# A nanobody against an antibiotic biosynthesis monooxygenase

A phenylalanine stood out from one helix of the target, a Pseudomonadota antibiotic biosynthesis monooxygenase, and four side chains of the starting nanobody gathered around it. All structures and binding outcomes described here were computed rather than measured.

Target sequence: MLHIAPQEIAMIVTVFRSRLKADAHADYFDLAPQMSALAQTMPGYISHKVFRAEDGERVIIVEFEDEAGQREWSLNVLHVSAKKQGRANFYAEYNVKVCQVLRESRFKADDS

Starting nanobody: EVQLVESGGGLVQAGGSLRLSCVASGIFFDFYEIAWYRQPPGNERDWVATIDGETTYYADSVKGRFTVSRDNAKNTLYLQMNSLEPEDTATYYCWDFDNFIWGQGTLVTVSS

Co-folded model of the target and the binder:
Amino acid sequence: MLHIAPQEIAMIVTVFRSRLKADAHADYFDLAPQMSALAQTMPGYISHKVFRAEDGERVIIVEFEDEAGQREWSLNVLHVSAKKQGRANFYAEYNVKVCQVLRESRFKADDS
Amino acid sequence: EVQLVESGGGLVQAGGSLRLSCVASGIFFDFYEIAWYRQPPGNERDWVATIDGETTYYADSVKGRFTVSRDNAKNTLYLQMNSLEPEDTATYYCWDFDNFIWGQGTLVTVSS
């Protein structure tokens, strides 16, 4: 009955919450399309989406098929950040959670 | 499937004005955070201006000369370009931060 190990490996979701420094929007806009393109090239990439709260907080959700792709993404993000020491760090704060999806339910309405 | 189509480019004399449009279409399009970028001949794509909800941001090189705006009823982003200079010559693109897509571009040529 319990041959579940490979089928129980769940999608990995990264939840990246952040706030930009007041004067850092230009630097963020300069790099945002490159970071999006980089994420899309990682092995196992599924999707990502940015959400913005009314108070200025940004939340990026990035989905990968497994932890290997997510780990590679995180290493590349760190490498890019280290190489940007000559530019102002555009984050005032951030928090990153790397999560395993335990269950998923989907619904899509018929009307568009 | 979200699509962005830029238009309004052309040849203009230095000191002149031009208005670009970026029309967004798609079944589930939500036109919230979107920007203009430009790619001068033989160079990389540079950020120009962003509209993020009700807030606008501009690259230093265009502040006071360019104005970004949108018309939600028409799903259209505008870039009003005044006091054009030869260094403004570029292909102008719009970029959707929510769906991570580029338009096809519209060429602006500013003659001296």

Residues are numbered sequentially along each chain, without an antibody numbering scheme. The phenylalanine, target Phe29, shared the helical side of the site with His25, Ala26, Ala32, Pro33 and Ser36. The strand side offered His48, Lys49, Val50, Arg52 and Arg58.

Binder Trp47, Thr50, Tyr57 and Phe97 surrounded target Phe29, and binder Tyr37 hydrogen-bonded to its backbone. Binder Tyr37, Trp95 and Trp102 covered target Pro33, while binder Glu33, Asp52 and Asp98 formed salt bridges with target Arg52. Each trial made swaps in the binder and was compared with the baseline, the best design up to that point.

## Trial 1: p.Tyr57Phe

Compared with the baseline, p.Tyr57Phe was predicted to preserve affinity for the target. With or without its hydroxyl, this CDR2 ring lay against target His25 and Phe29, suggesting that the hydroxyl contributed little at this stage. The baseline kept tyrosine.

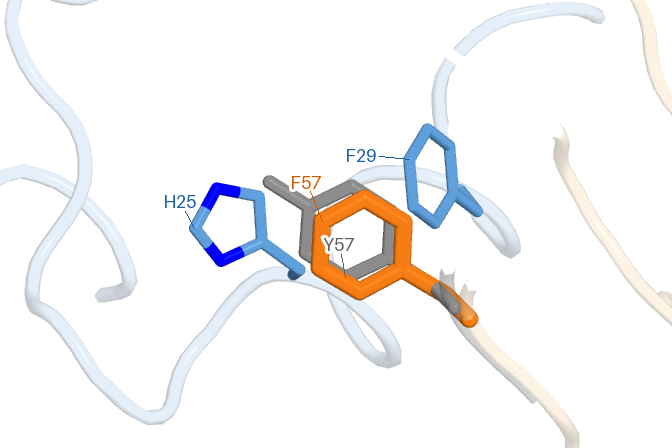
The p.Tyr57Phe swap beside target His25 and Phe29, with the old side chain gray, the new one orange and target residues blue. Each close-up shows one of several predicted models, with close polar atoms joined by dashes; the text follows the consensus of the predictions, so the two can differ.

## Trial 2: p.Asp52Glu/p.Glu54Gly/p.Phe100Leu

Predicted affinity after p.Asp52Glu/p.Glu54Gly/p.Phe100Leu was essentially unchanged. In CDR2, the longer Glu52 reached target Arg58 as well as Arg52, while position 54 had no lasting contact in either form. In CDR3, Leu100 retained target His48 but lost Lys49 and Val50. A gain and a loss may have cancelled, and none of the swaps was kept.

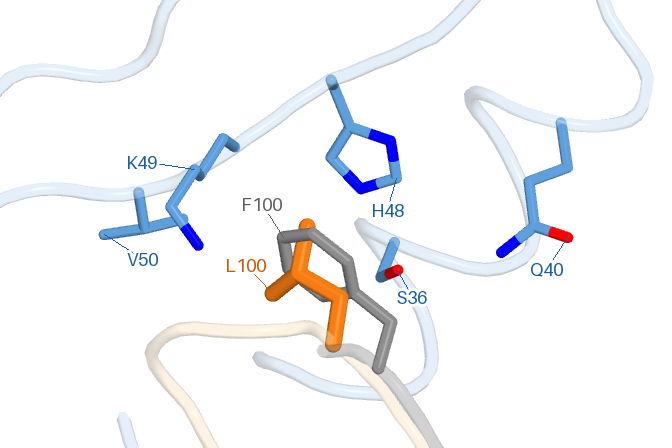
The p.Phe100Leu swap near target His48, Lys49 and Val50.

## Trial 3: p.Ile27Ala/p.Phe97Tyr/p.Asp98Glu

The p.Ile27Ala/p.Phe97Tyr/p.Asp98Glu variant was predicted to be a much weaker binder and was discarded. In the baseline, Ile27 of CDR1 made no consistent contact, Phe97 rested on target Phe29 and Ala32, and Asp98 paired with target Arg52. The variant could not be placed reliably, so it was unclear whether the added hydroxyl, the longer acid or the trimmed loop residue mattered.

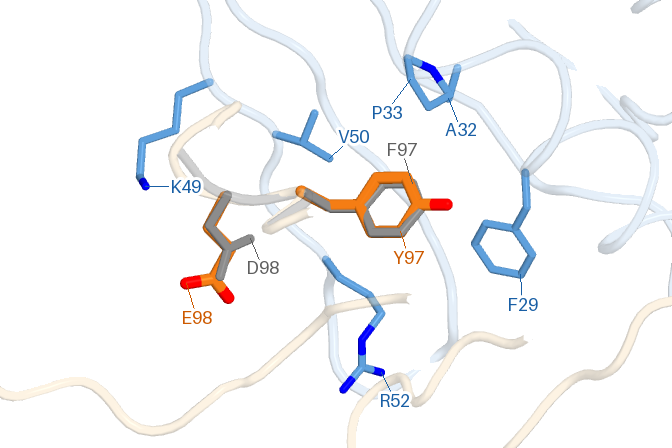
The p.Phe97Tyr/p.Asp98Glu swaps with target Phe29, Ala32 and Arg52.

## Trial 4: p.Tyr32Asp/p.Glu33Asn/p.Asp52Lys

Introducing p.Tyr32Asp/p.Glu33Asn/p.Asp52Lys severely impaired modelled binding, and the baseline stood. Binder Tyr32 had only grazed target Arg52, but Glu33 had bridged both target arginines and Asp52 one of them. No dependable complex emerged. Neutralizing one acid and reversing another's charge plausibly turned attraction into repulsion, although the three swaps were not separated.

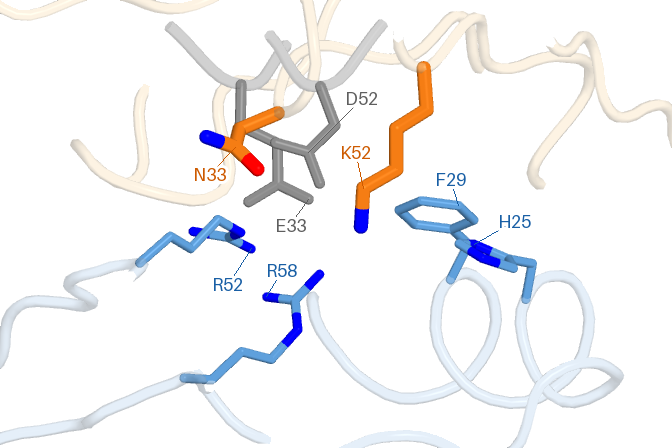
The p.Glu33Asn/p.Asp52Lys swaps with target Arg52 and Arg58.

## Trial 5: p.Phe28Tyr

The computed binding of p.Phe28Tyr was about equal to that of the baseline. Neither ring at this CDR1 position held a contact with the target. Binder Glu33 no longer lay against target Arg52, and Asp98 lost its salt bridge to it, with no evident cost. The swap was not kept.

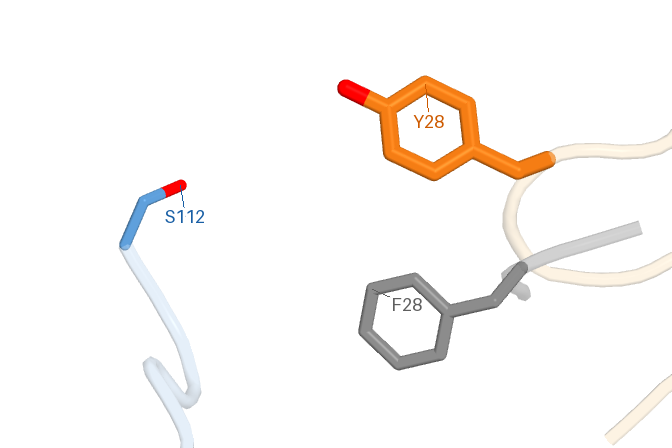
The p.Phe28Tyr swap, drawn with target Ser112.

## Trial 6: p.Phe100Tyr

Relative to the baseline, p.Phe100Tyr was expected to leave affinity much as it was. Tyrosine kept the contacts with target His48, Lys49 and Val50 and added a hydrogen bond to the Val50 backbone. That bond may only have repaid the cost of drawing polar groups out of water. Phenylalanine stayed.

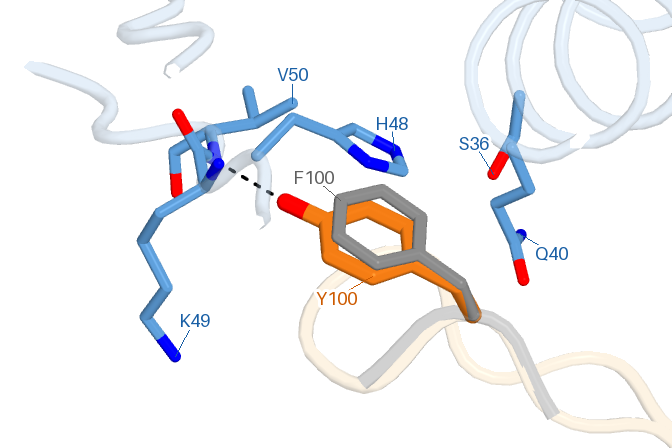
The p.Phe100Tyr swap beside target His48, Lys49 and Val50.

## Trial 7: p.Trp95Thr

Modelled affinity after p.Trp95Thr was reduced, and the swap was dropped. This CDR3 tryptophan had covered target Pro33 and Ser36, whereas the variant had no well-defined position on the target. Aromatic faces fit well against proline rings, and threonine was probably too small to supply such a surface.

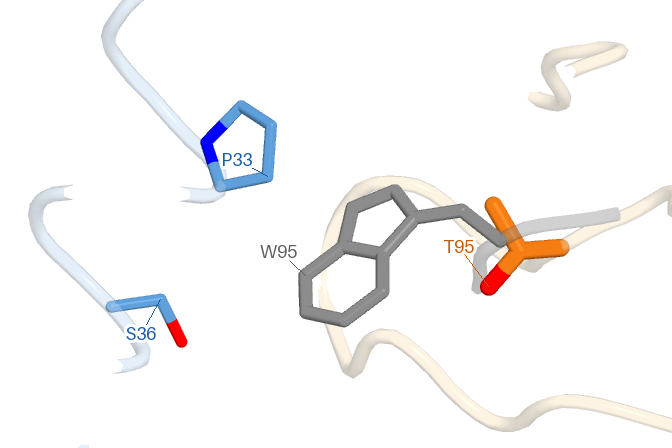
The p.Trp95Thr swap with target Pro33 and Ser36.

## Trial 8: p.Tyr57Ile

As a variant of the baseline, p.Tyr57Ile was predicted to bind far more weakly and was set aside. Tyrosine had lain against target His25 and Phe29, but the isoleucine variant could not be positioned with confidence. Since phenylalanine had been tolerated, the site appeared to need a flat aromatic ring rather than hydrophobicity alone.

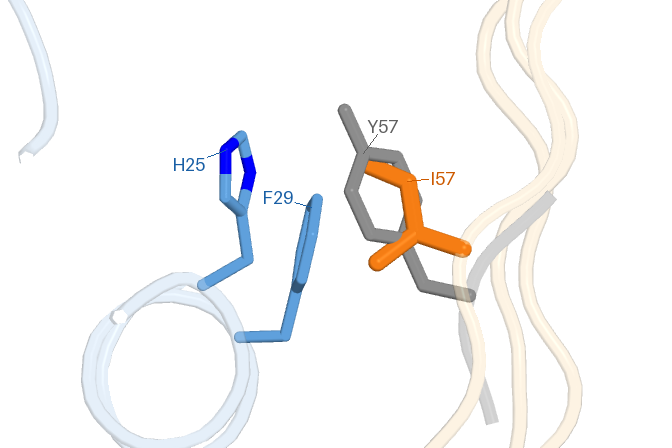
The p.Tyr57Ile swap with target His25 and Phe29.

## Trial 9: p.Trp95Asn/p.Phe97Trp/p.Phe100Ser

In this binder, p.Trp95Asn/p.Phe97Trp/p.Phe100Ser greatly impaired predicted binding and was not retained. Small polar residues replaced the rings on target Pro33 and on the His48 to Val50 stretch, while the ring beside target Phe29 grew bulkier. With no trustworthy complex to inspect, lost surface and crowding both remained possible causes.

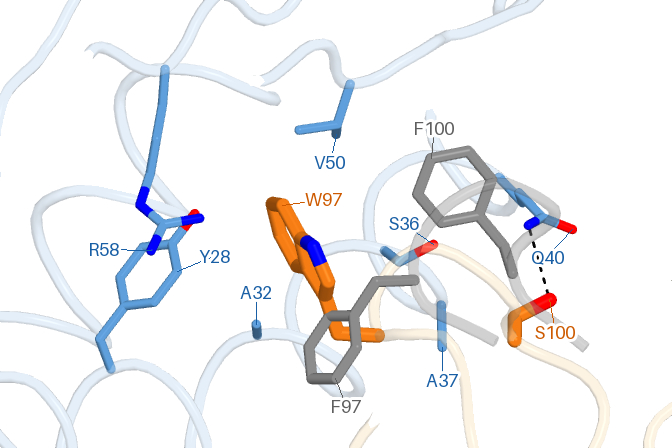
The p.Phe97Trp/p.Phe100Ser swaps near target Ala32, Ser36 and Val50.

## Trial 10: p.Trp95Tyr

The computed binding of p.Trp95Tyr was better than that of the baseline. Tyrosine kept target Pro33 and gave up Ser36, while binder Glu33 gained a contact with target Phe29. The smaller ring may have let the surfaces settle together while still covering the proline, as threonine presumably could not. This variant became the baseline.

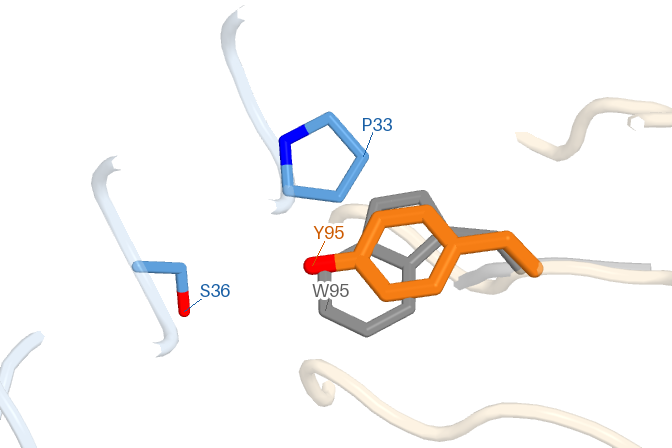
The p.Trp95Tyr swap beside target Pro33 and Ser36.

## Trial 11: p.Tyr57Lys/p.Tyr95Phe/p.Asp98Thr

Against the new baseline, p.Tyr57Lys/p.Tyr95Phe/p.Asp98Thr was predicted to reduce affinity sharply and was rejected. It removed the ring beside target His25 and Phe29, the hydroxyl from the ring on target Pro33, and an acid paired with target Arg52. The binding geometry was unresolved. Trial 8 made position 57 a reasonable suspect without clearing the other two.

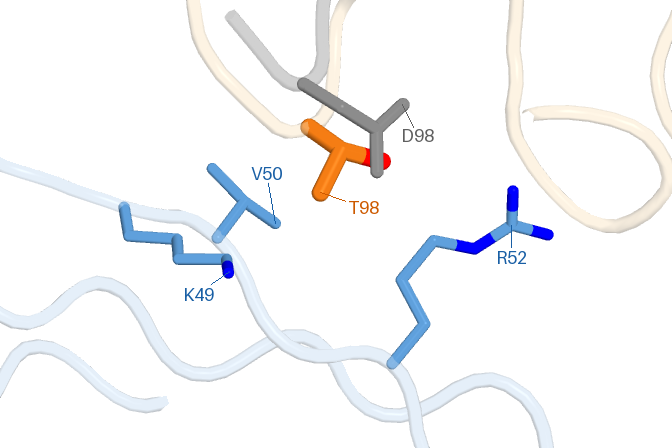
The p.Asp98Thr swap with target Lys49, Val50 and Arg52.

## Trial 12: p.Glu33Asp

Predicted affinity after p.Glu33Asp was lower. Glutamate at this CDR1 position had touched target Phe29 and formed salt bridges with both Arg52 and Arg58. Aspartate, one methylene shorter, kept only Arg52. Reach seemed to matter in this setting, where no other binder acid engaged Arg58, and glutamate stayed.

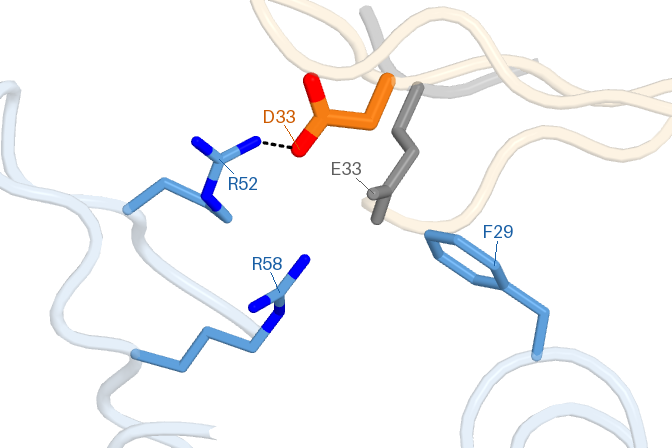
The p.Glu33Asp swap beside target Phe29, Arg52 and Arg58.

## Trial 13: p.Thr50Glu/p.Tyr57His/p.Phe100Pro

The p.Thr50Glu/p.Tyr57His/p.Phe100Pro variant was expected to be a far weaker binder and went no further. It put a charge and a more polar ring where CDR2 had met target Phe29, and a backbone-restricting proline where CDR3 had met the strand. Any of these could have been harmful, and the variant's placement was too uncertain to tell which.

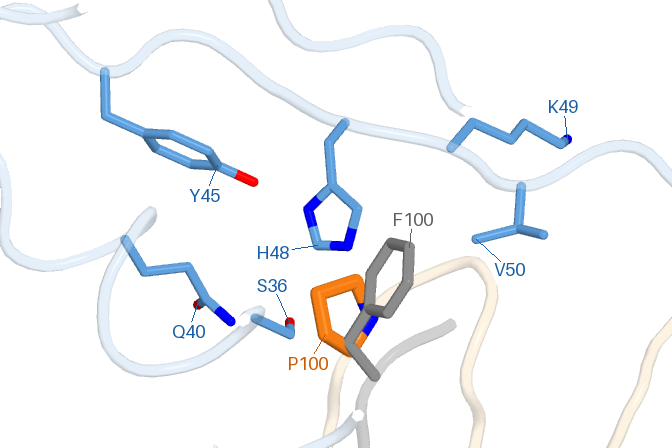
The p.Phe100Pro swap with target His48, Lys49 and Val50.

## Trial 14: p.Asp52Glu/p.Phe97Met/p.Asp98Asn

Introducing p.Asp52Glu/p.Phe97Met/p.Asp98Asn improved modelled binding. Binder Glu52 bridged both target arginines and lay against Phe29 and Arg52. Met97 kept target Phe29 but released Ala32. Asn98 traded the salt bridge with target Arg52 for hydrogen bonds to the Val50 backbone, one of them from its own backbone. Elsewhere, binder Tyr57 gained a hydrogen bond to target His25, and binder Glu33 lost contact with Phe29.

No swap could be credited alone, particularly as p.Asp52Glu had been part of a neutral combination in trial 2. All three entered the baseline.

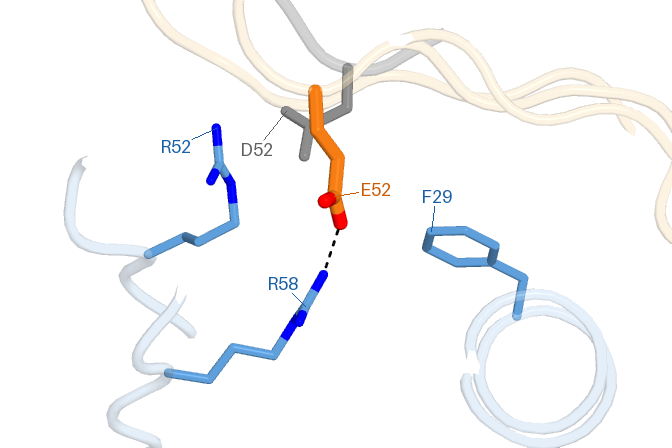
The p.Asp52Glu swap beside target Phe29, Arg52 and Arg58.

## Trial 15: p.Gly53Thr/p.Tyr95Lys/p.Asn98Tyr

The computed binding of p.Gly53Thr/p.Tyr95Lys/p.Asn98Tyr was far worse than that of the baseline, which was retained. Gly53 of CDR2 had just brushed target Arg52, Tyr95 had covered Pro33, and Asn98 had bonded to Val50. No reliable arrangement was found for the variant. Losing the ring over the proline echoed trial 7, but added bulk at the other two positions could also have contributed.

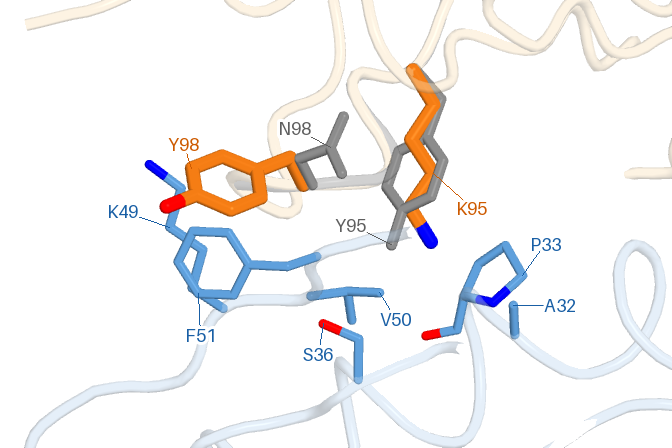
The p.Tyr95Lys/p.Asn98Tyr swaps near target Pro33 and Val50, with the variant laid onto the earlier design's pose.

## Trial 16: p.Glu33Asp

Compared with the current baseline, p.Glu33Asp was predicted to enhance affinity and was adopted. Both acids lay against target Arg52 and formed a salt bridge with it, so the contacts did not explain the gain. The setting had changed since trial 12, however, because binder Glu52 now engaged target Phe29 and Arg58. Position 33 may no longer have needed the reach, leaving a shorter, less flexible acid to serve better.

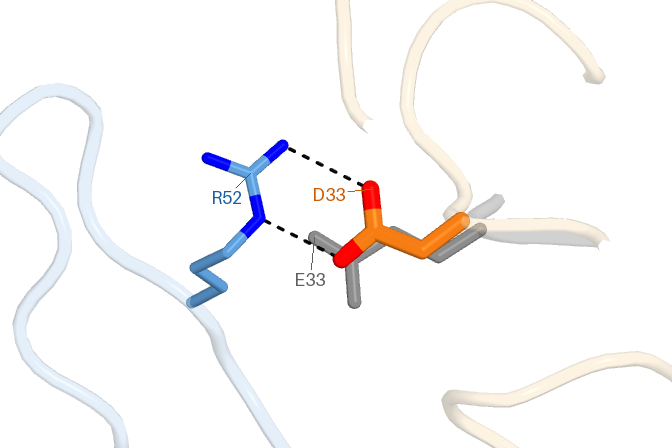
The p.Glu33Asp swap beside target Arg52.

## Trial 17: p.Asn98Trp

Modelled affinity after p.Asn98Trp was reduced. The hydrogen bonds to the backbone of target Val50 disappeared, and the indole made only glancing contact with Lys49, Val50 and Arg52. The bulky ring probably kept CDR3 from approaching the strand closely. Asparagine stayed.

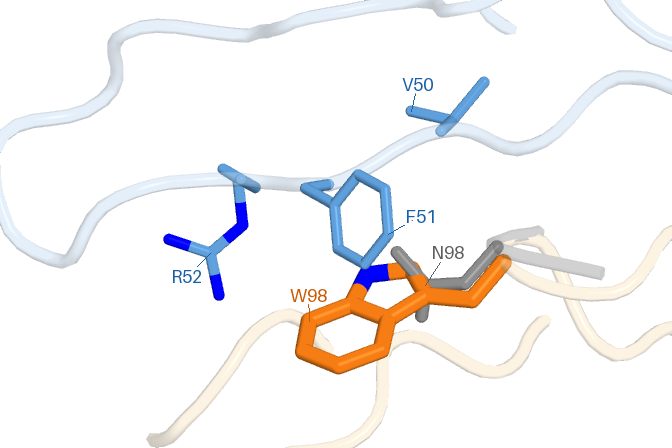
The p.Asn98Trp swap near target Val50 and Arg52.

## Trial 18: p.Tyr32Asn

The p.Tyr32Asn variant was predicted to bind about as well as the baseline. Binder Tyr32 had by now acquired a hydrogen bond to target Lys49, whereas asparagine made no persistent contact. That bond was apparently worth little, perhaps because water could replace it. The swap was not kept.

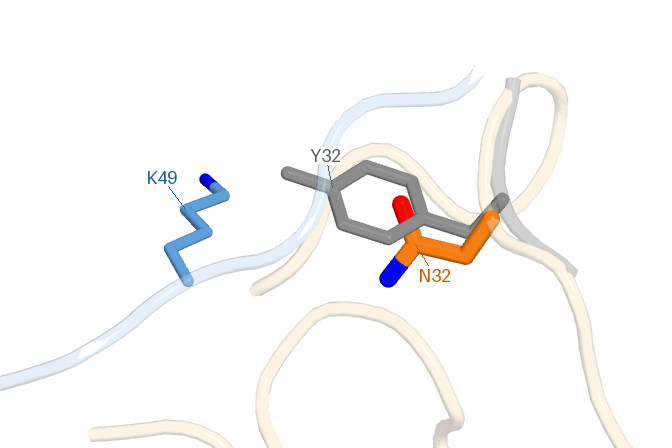
The p.Tyr32Asn swap with target Lys49.

## The final design

The best design was the baseline from trial 16, carrying p.Glu33Asp/p.Asp52Glu/p.Trp95Tyr/p.Phe97Met/p.Asp98Asn. It was predicted to bind far better than the starting nanobody, although confidence in its modelled interface was only moderate.

Final nanobody: EVQLVESGGGLVQAGGSLRLSCVASGIFFDFYDIAWYRQPPGNERDWVATIEGETTYYADSVKGRFTVSRDNAKNTLYLQMNSLEPEDTATYYCYDMNNFIWGQGTLVTVSS

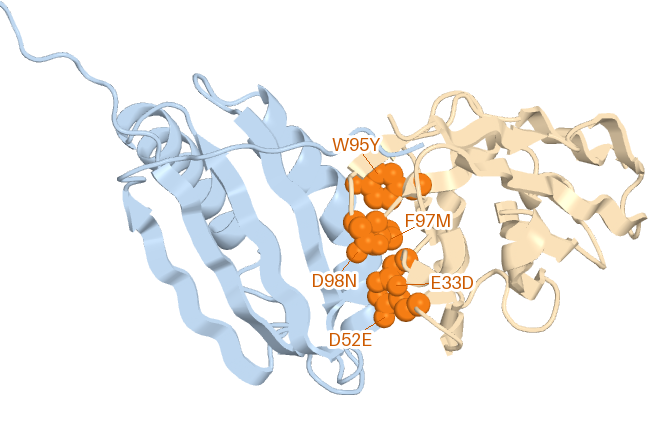
The whole final complex, with the target pale blue, the binder pale orange and side chains that differ from the start shown as orange spheres.

## What the target wanted from a binder

On the helix, the predictions favored aromatic cover. Binder position 57 needed a ring against target His25 and Phe29, either tyrosine or phenylalanine when tested. Over target Pro33, binder position 95 did better with tyrosine than tryptophan, and worse with threonine. Binder Thr50 and Met97 completed the surface around Phe29. The framework residues Tyr37, Trp47 and Trp102 held helix contacts in both the first and final designs but were never varied.

At target Arg52 and Arg58, the predictions favored acids at binder positions 33 and 52, with one long enough to reach both arginines. Aspartate at 33 was preferred only in the later setting, which had glutamate at 52.

Along the strand, the favored design had a compact asparagine at binder position 98, bonded to the backbone of target Val50, and a ring at position 100, where phenylalanine and tyrosine were comparable.

The predictions argued against losing the rings at binder positions 57 and 95, placing bulky tryptophan at 98 and, less certainly, putting positive charge opposite the arginines. They also warned against judging a swap by the contacts it added or lost, or by how it had fared among different neighbors.